Student: What surface does the binder cover on this target, an iron-sulfur flavoprotein from a human gut metagenome?

Tutor: A patch of strands, helices and loops, where hydrophobic side chains mix with charged ones. All the structures and binding outcomes here come from computation, not measurement.

Student: The target sequence is MKILILFGSPKTNGSTAKLTGAFMKGIRKSDDVEIVHLFSLQPTPCNACGYCKAANGCSKKDLEKFMAKLEDADAVIVATPVYNLSFPAPMKALFDRFQRYYEAHFRRKIAQPITKHKKALLLVTAGDDEDDGYNIIEKAG

The starting minibinder is MDIFGRLLRAFLPDDYELLERREREDYVSRVVRYRLGDDVFEQRFIVAKEGEGAAALFSSGSVSEPPSFEFLPFPFDMMVVTFRKVQ

Co-folded model of the target and the binder:
Amino acid sequence: MKILILFGSPKTNGSTAKLTGAFMKGIRKSDDVEIVHLFSLQPTPCNACGYCKAANGCSKKDLEKFMAKLEDADAVIVATPVYNLSFPAPMKALFDRFQRYYEAHFRRKIAQPITKHKKALLLVTAGDDEDDGYNIIEKAG
Amino acid sequence: MDIFGRLLRAFLPDDYELLERREREDYVSRVVRYRLGDDVFEQRFIVAKEGEGAAALFSSGSVSEPPSFEFLPFPFDMMVVTFRKVQ
């Protein structure tokens, strides 16, 4: 199984890293695993240039190898902290670059711009080991 | 066993305490407490029912705001796991 892990924490030794480490214990030796550290990748944000409205892909070429891996993966694991309902900036920038697939599907009428069905896992940490806000939010909901 | 089943078992110890079970139209959520070494964790499992649900499940930690979600550009099954260290 080809597994792509999107690691969204700036820290390699925090709660997100511990959770990712626990996840890695469930992976088989035969699985092909790649971890992409988004604070190292630093995706260039979408600037709404409109290129993908008329053509396949993106005018920005910094993510071409990444997007090929995303398209080919059997599983995509998003491992990230969330503070006040927000992804870290590099993660949000990456998701905004998915606009190329949105325009392919909705504007250019391509039924499935990415055809491979995937398992998606979202591993979210609430604060970096010190935040009790999770309990307050949960109890009020 | 599929990858979600394998991964879920890797997260849950044998002796956990169920703190909450919540069922909604689009998902089932469970909160468990367990000890790993000297640390105490609370872990929320959210399993989307068929249909849309994964993005709405992501924002379940907000008291006053509607769910937020991101466009995922591929067909998928989804599981959400959230972690918080309490001790």

Taking the best design so far as the reference, does the R22E/V63L/E70L/F76T mutant lose affinity for the target?

Tutor: No, predicted affinity is about the same. The starting design has no reliable placement, so there are no old contacts to compare. In the mutant, binder L70 rests on target F87 and F95, and T76 hydrogen-bonds to the backbone of target K118 and A120. Binder E22 and L63 make no lasting contact. The start remains the reference.

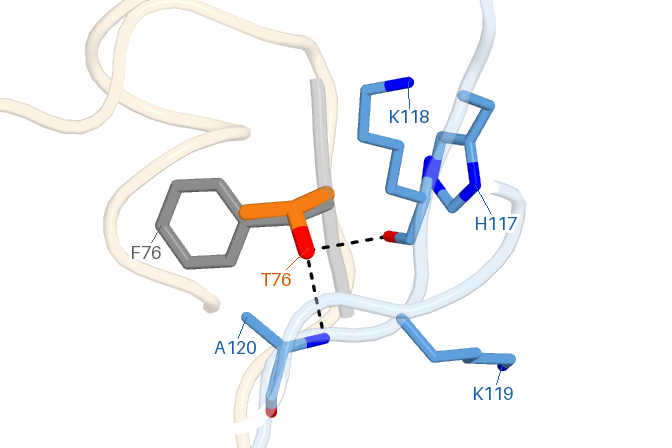
F76T near target H117 through A120, with the old side chain gray, the new one orange and the target's residues blue. Throughout, dashed lines are the polar contacts of just the one model drawn; a bond that most other predictions lack is treated as absent in the text.

Student: Would the binder bind better or worse after F58N/D77I?

Tutor: Worse, by prediction. The binder's second helix loses an aromatic ring and its fourth strand loses a charge. Neither version settles on the target, so contacts cannot explain the decline. Both replacements are dropped.

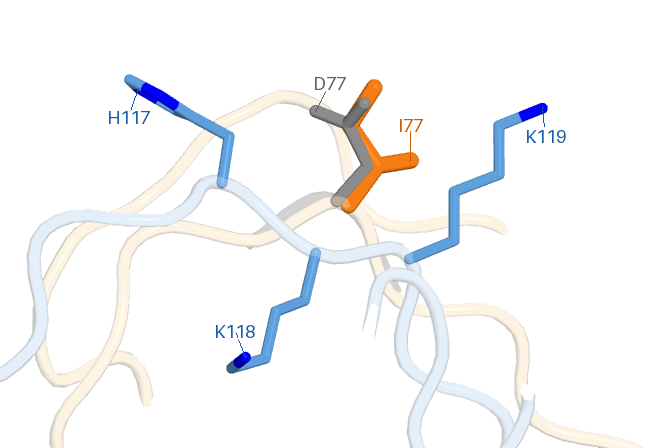
D77I near target H117, K118 and K119.

Student: Does the I3V/M79P mutant still hold onto the target as well as before?

Tutor: No, it is predicted to hold on less well, again without a dependable placement. Valine shortens a side chain in the binder's first helix. Proline lacks a backbone NH and may disturb the fourth strand, though that is only an inference. The reference stands.

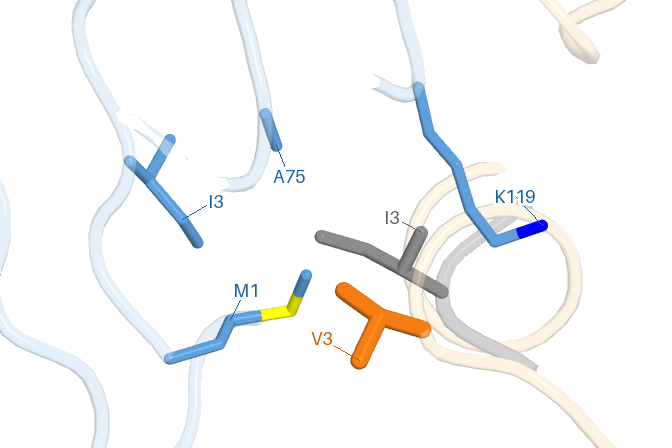
I3V near target M1, I3, A75 and K119.

Student: I'm curious whether F76Q/F83M leaves the target bound more firmly than the reference does.

Tutor: Yes, more firmly in the model, and the binder now has a defined position. Both replacements are in its fourth strand. Q76 lies against target A120, while M83 touches target L19 and forms a backbone hydrogen bond with target V124. Flexible side chains may let the strand approach more easily than rigid rings do, but neither can be credited alone. This becomes the reference.

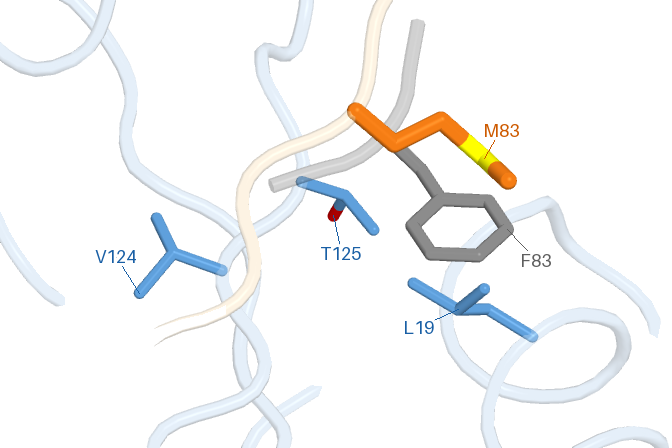
F83M near target L19, V124 and T125.

Student: Should I expect E70D/F71K/M79H/V81L to boost binding?

Tutor: No, expect a steep decline and no clear placement. In the reference, binder M79 and V81 pair backbones with target A120, L122 and V124. M79 also leans on target L121, and V81 on target F23 and L123. A polar histidine and a longer leucine may fit this hydrophobic stretch poorly. In the preceding binder loop, E70 has no regular partner and F71 bonds through its backbone to target Y102. Nothing is kept.

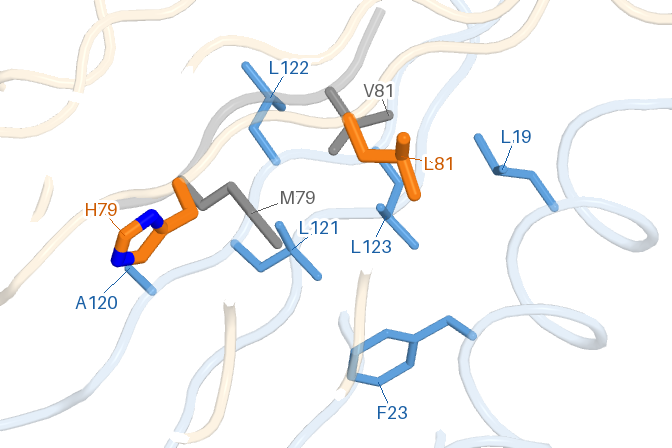
V81L and M79H near target F23 and A120 through L123.

Student: Does the L36R/M78L mutant lose affinity?

Tutor: No, it gains predicted affinity and becomes the reference. Binder L78 sits against target A120, just as methionine does. In the binder's second strand, R36 grazes target A140, where leucine has no consistent contact. Such small differences don't explain the gain.

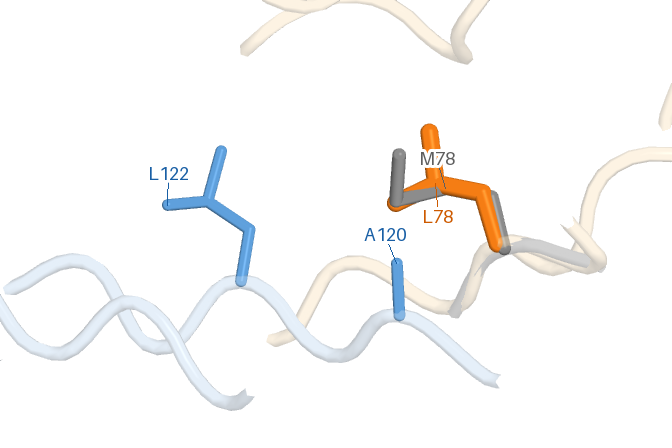
M78L near target A120 and L122.

Student: Would binding be better or worse after D77M/V80L?

Tutor: Far worse, according to the model, which can no longer place the binder. Binder D77 hydrogen-bonds to target H117, forms a salt bridge with target K119 and pairs backbones with target K118 and A120. Methionine cannot supply that charge, a plausible cause. Binder V80 rests on target L122, though, and the larger leucine could also matter. Both are discarded.

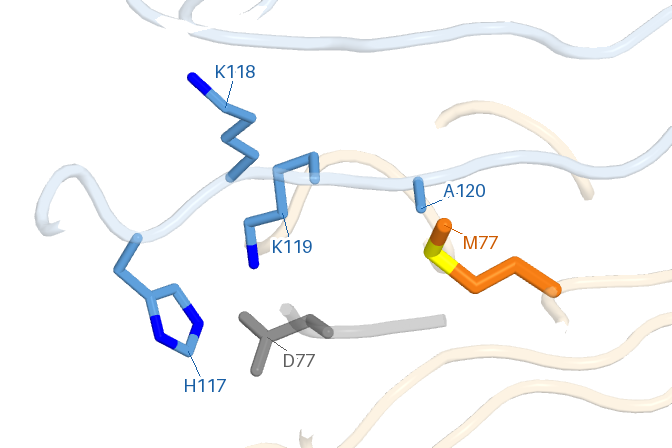
D77M, laid onto the earlier design's pose, near target H117 through A120.

Student: Does the R6Y/F41M/F71V/R84Y mutant hold on as well as before?

Tutor: No, its predicted hold is weaker and its position uncertain. R6, in the binder's first helix, forms a salt bridge with target D31 and a hydrogen bond to the backbone of target G26, despite lying against the like-charged target R28. Tyrosine gives up that positive charge. The other positions have less to lose: binder F71 and R84 only brush target F98 and D131, respectively, and F41 has no stable contact. The reference is unchanged.

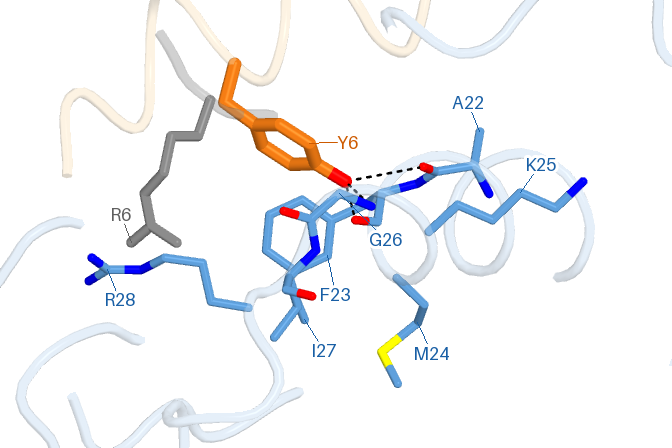
R6Y near target A22 through R28.

Student: Does F71T/V81K leave the target bound more firmly than the reference does?

Tutor: No, far less firmly in the prediction, with no settled placement. Binder F71 only skims target F98, but V81 nestles against target F23 and L123 within the strand pairing. Putting a charged lysine among those hydrophobic groups is probably costly, though F71T may contribute. Neither goes forward.

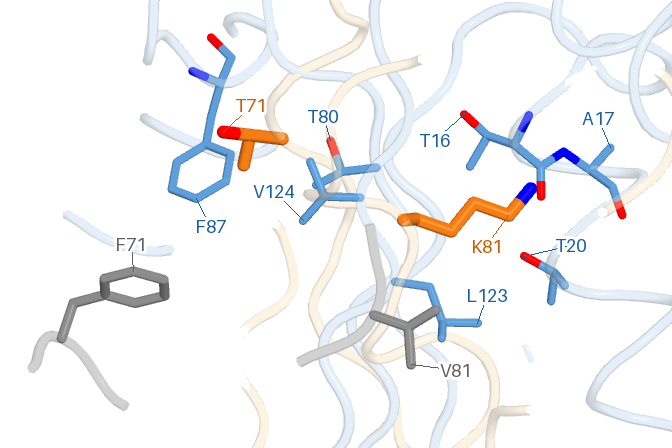
V81K and F71T, laid onto the earlier design's pose, near target T20, F87, L123 and V124.

Student: Should I expect F4D/D39E to boost binding?

Tutor: No, expect a large decline, with the binder's position unresolved. F4, in its first helix, covers target K119 and A120, and a short, charged aspartate cannot replace that broad nonpolar surface. D39, in its third strand, has no persistent target contact, so F4D is the likelier cause. The reference stays.

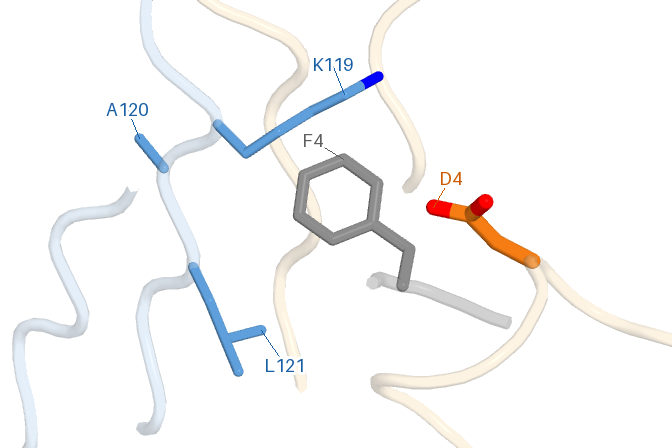
F4D, laid onto the earlier design's pose, near target K119, A120 and L121.

Student: Does the F11L/S60I mutant lose affinity?

Tutor: Yes, predicted affinity falls, and the binder shifts. Binder F11 touches target L19, A22 and F23, whereas leucine misses F23. Nearby, binder L7, L8 and A10 lose target G26, F23 and K25, respectively. There are gains too: binder I60 reaches target F87, which serine does not, L7 meets target L121, and M83 bonds to the backbone of target A126. These may not make up for the first helix slipping. The mutant is set aside.

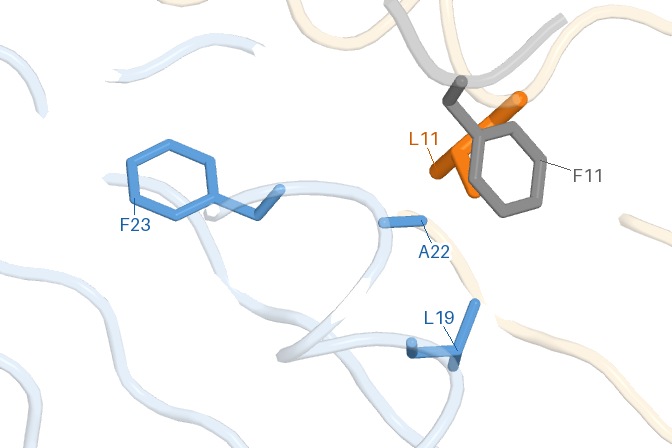
F11L near target L19, A22 and F23.

Student: Would the binder do better or worse after F4D/Q76Y?

Tutor: Much worse, the model suggests, and no placement is trustworthy. Binder F4 again gives up its cover of target K119 and A120, while Q76, also against target A120, becomes a bulky ring. Two steep declines sharing F4D strengthen the suspicion against it, without clearing tyrosine. Neither is retained.

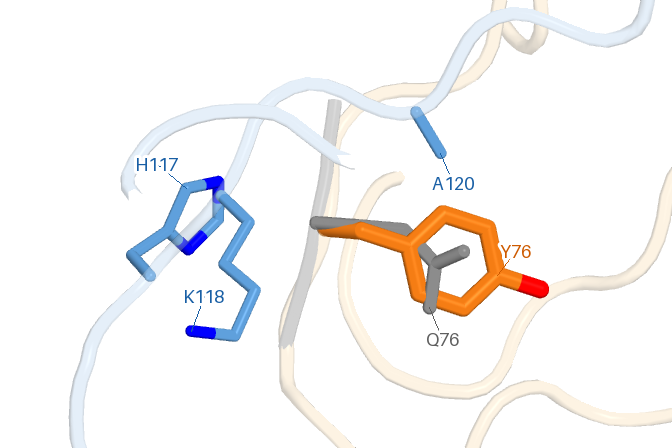
Q76Y near target H117, K118 and A120.

Student: Does the R6K/F74V/P75F/D77Q mutant hold on as well as before?

Tutor: No, it is predicted to hold on far less well and has no definite position. In the reference, binder F74 lies against target V76, I114 and K118, and P75 touches target H117 and bonds to the backbone of target K118. The replacements reshape this loop and remove the charge that binder D77 offers target K119. Lysine at binder position 6 stays positive but may not match arginine's bonds to target G26 and D31. Any of these could matter, and all are dropped.

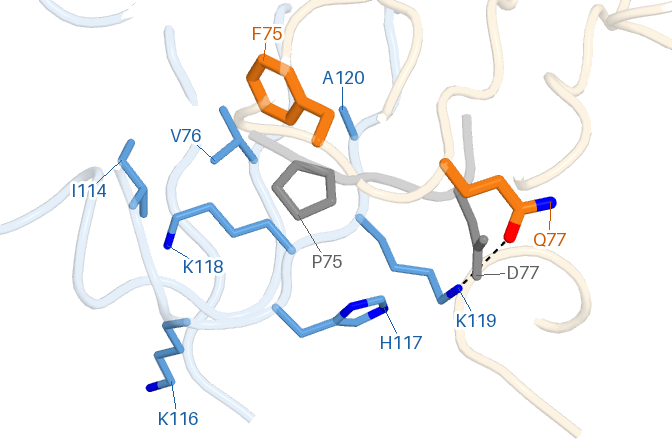
D77Q and P75F near target V76, I114 and K116 through A120.

Student: I'm curious whether F45Y/F71P leaves the target bound more firmly.

Tutor: Yes, more firmly by prediction, and it becomes the reference. Binder F45, in the third strand, and F71 only graze target F23 and F98, respectively. Their replacements keep no regular contact, and the binder shifts. Proline might stiffen the loop usefully, but the contacts don't account for the improvement.

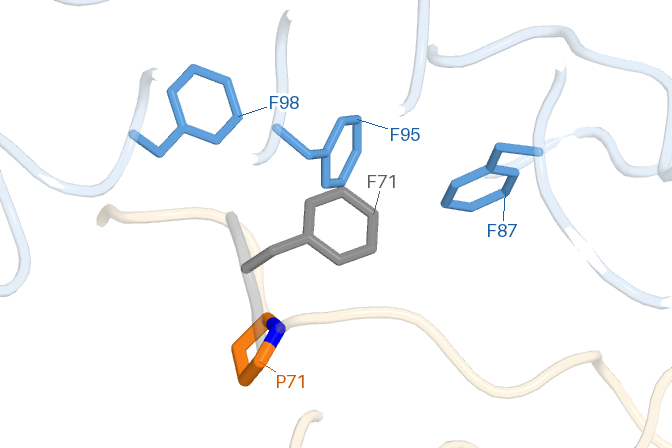
F71P near target F87, F95 and F98.

Student: Should I expect I3L/F11E/I46V/P66V to boost binding?

Tutor: Yes, a boost is likely. Binder V66 reaches target V124, where proline has no steady partner. Binder P67 gains target F87, and M83 gains a backbone bond to target A126. Binder L3 keeps target M1 and K119 but loses target I3, and E11 keeps target A22 and F23 but loses L19. Binder position 46 has no lasting contact either way.

Elsewhere, binder L8 and L72 lose target F23 and F95, respectively, and E70 loses a salt bridge to target K92. The added hydrophobic contacts and longer strand pairing may outweigh those losses. This is the new reference.

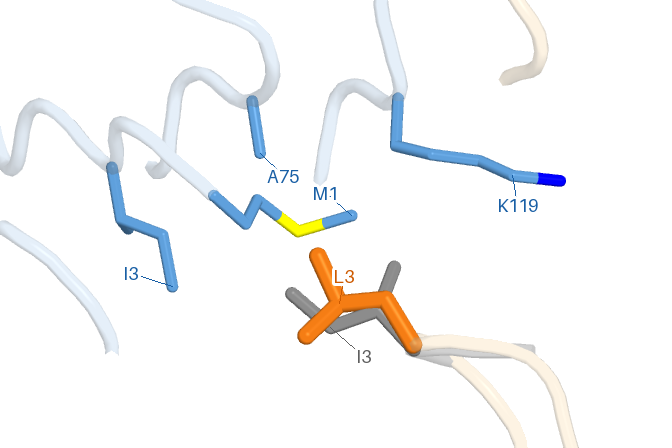
I3L near target M1, I3, A75 and K119.

Student: Does the Y16A/R24T/G51E/M79V mutant lose affinity?

Tutor: No, it gains predicted affinity, and all four replacements are kept. E51, in the binder's second helix, touches and hydrogen-bonds to target H117, which glycine does not. Binder V79 preserves methionine's backbone bonds to target A120 and L122 and its contact with target L121. Binder L8 regains target F23, M83 loses target L19, and loop positions 16 and 24 still have no steady partner. The new hydrogen bond and valine's preference for strands could both help.

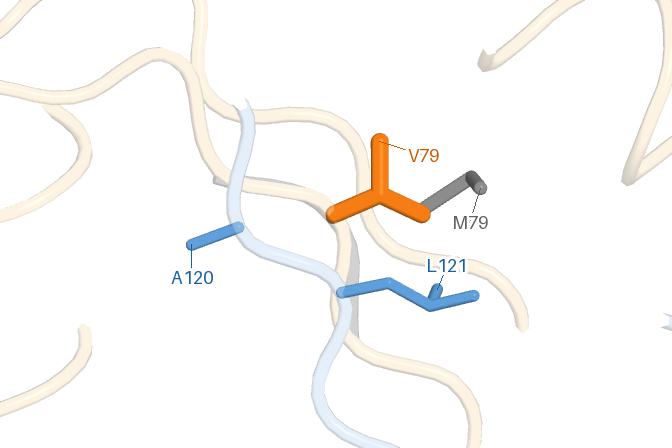
M79V near target A120 and L121.

Student: Which design is best overall?

Tutor: That last mutant, which is predicted to bind far better than the start and has a confidently modelled interface. Its sequence is MDLFGRLLRAELPDDAELLERRETEDYVSRVVRYRRGDDVFEQRYVVAKEEEGAAALFSSGSVSEVPSFEPLPFPQDLVVVTMRKVQ

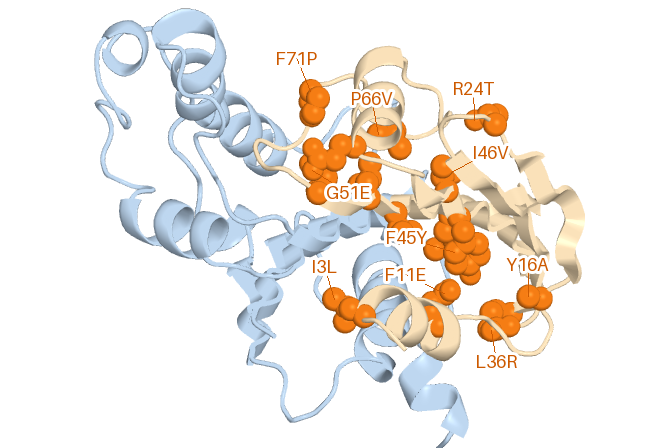
The whole final complex, with the target pale blue, the binder pale orange and side chains that differ from the start as orange spheres.

Student: So what does this target want from a binder?

Tutor: The predictions favor a strand, binder positions 75 to 83, that pairs backbones with target K118 through A126. They favor aspartate at binder position 77, facing target H117 and K119, and compact hydrophobic side chains from 78 to 81, with valine at 81 against target F23 and L123.

Alongside it, the binder's first helix offers F4 to target K119 and A120, R6 to target G26 and D31, and leucines to target F23. The binder loop from 66 to 74 lays prolines and other hydrophobic side chains over target F87, F95, F98 and I114, and binder E51 adds a hydrogen bond to target H117.

Since every mutant combines replacements, the cautions are inferences. On the binder, the predictions argue against aspartate at 4, removing the charge at 77, proline or histidine at 79, and leucine or lysine at 81.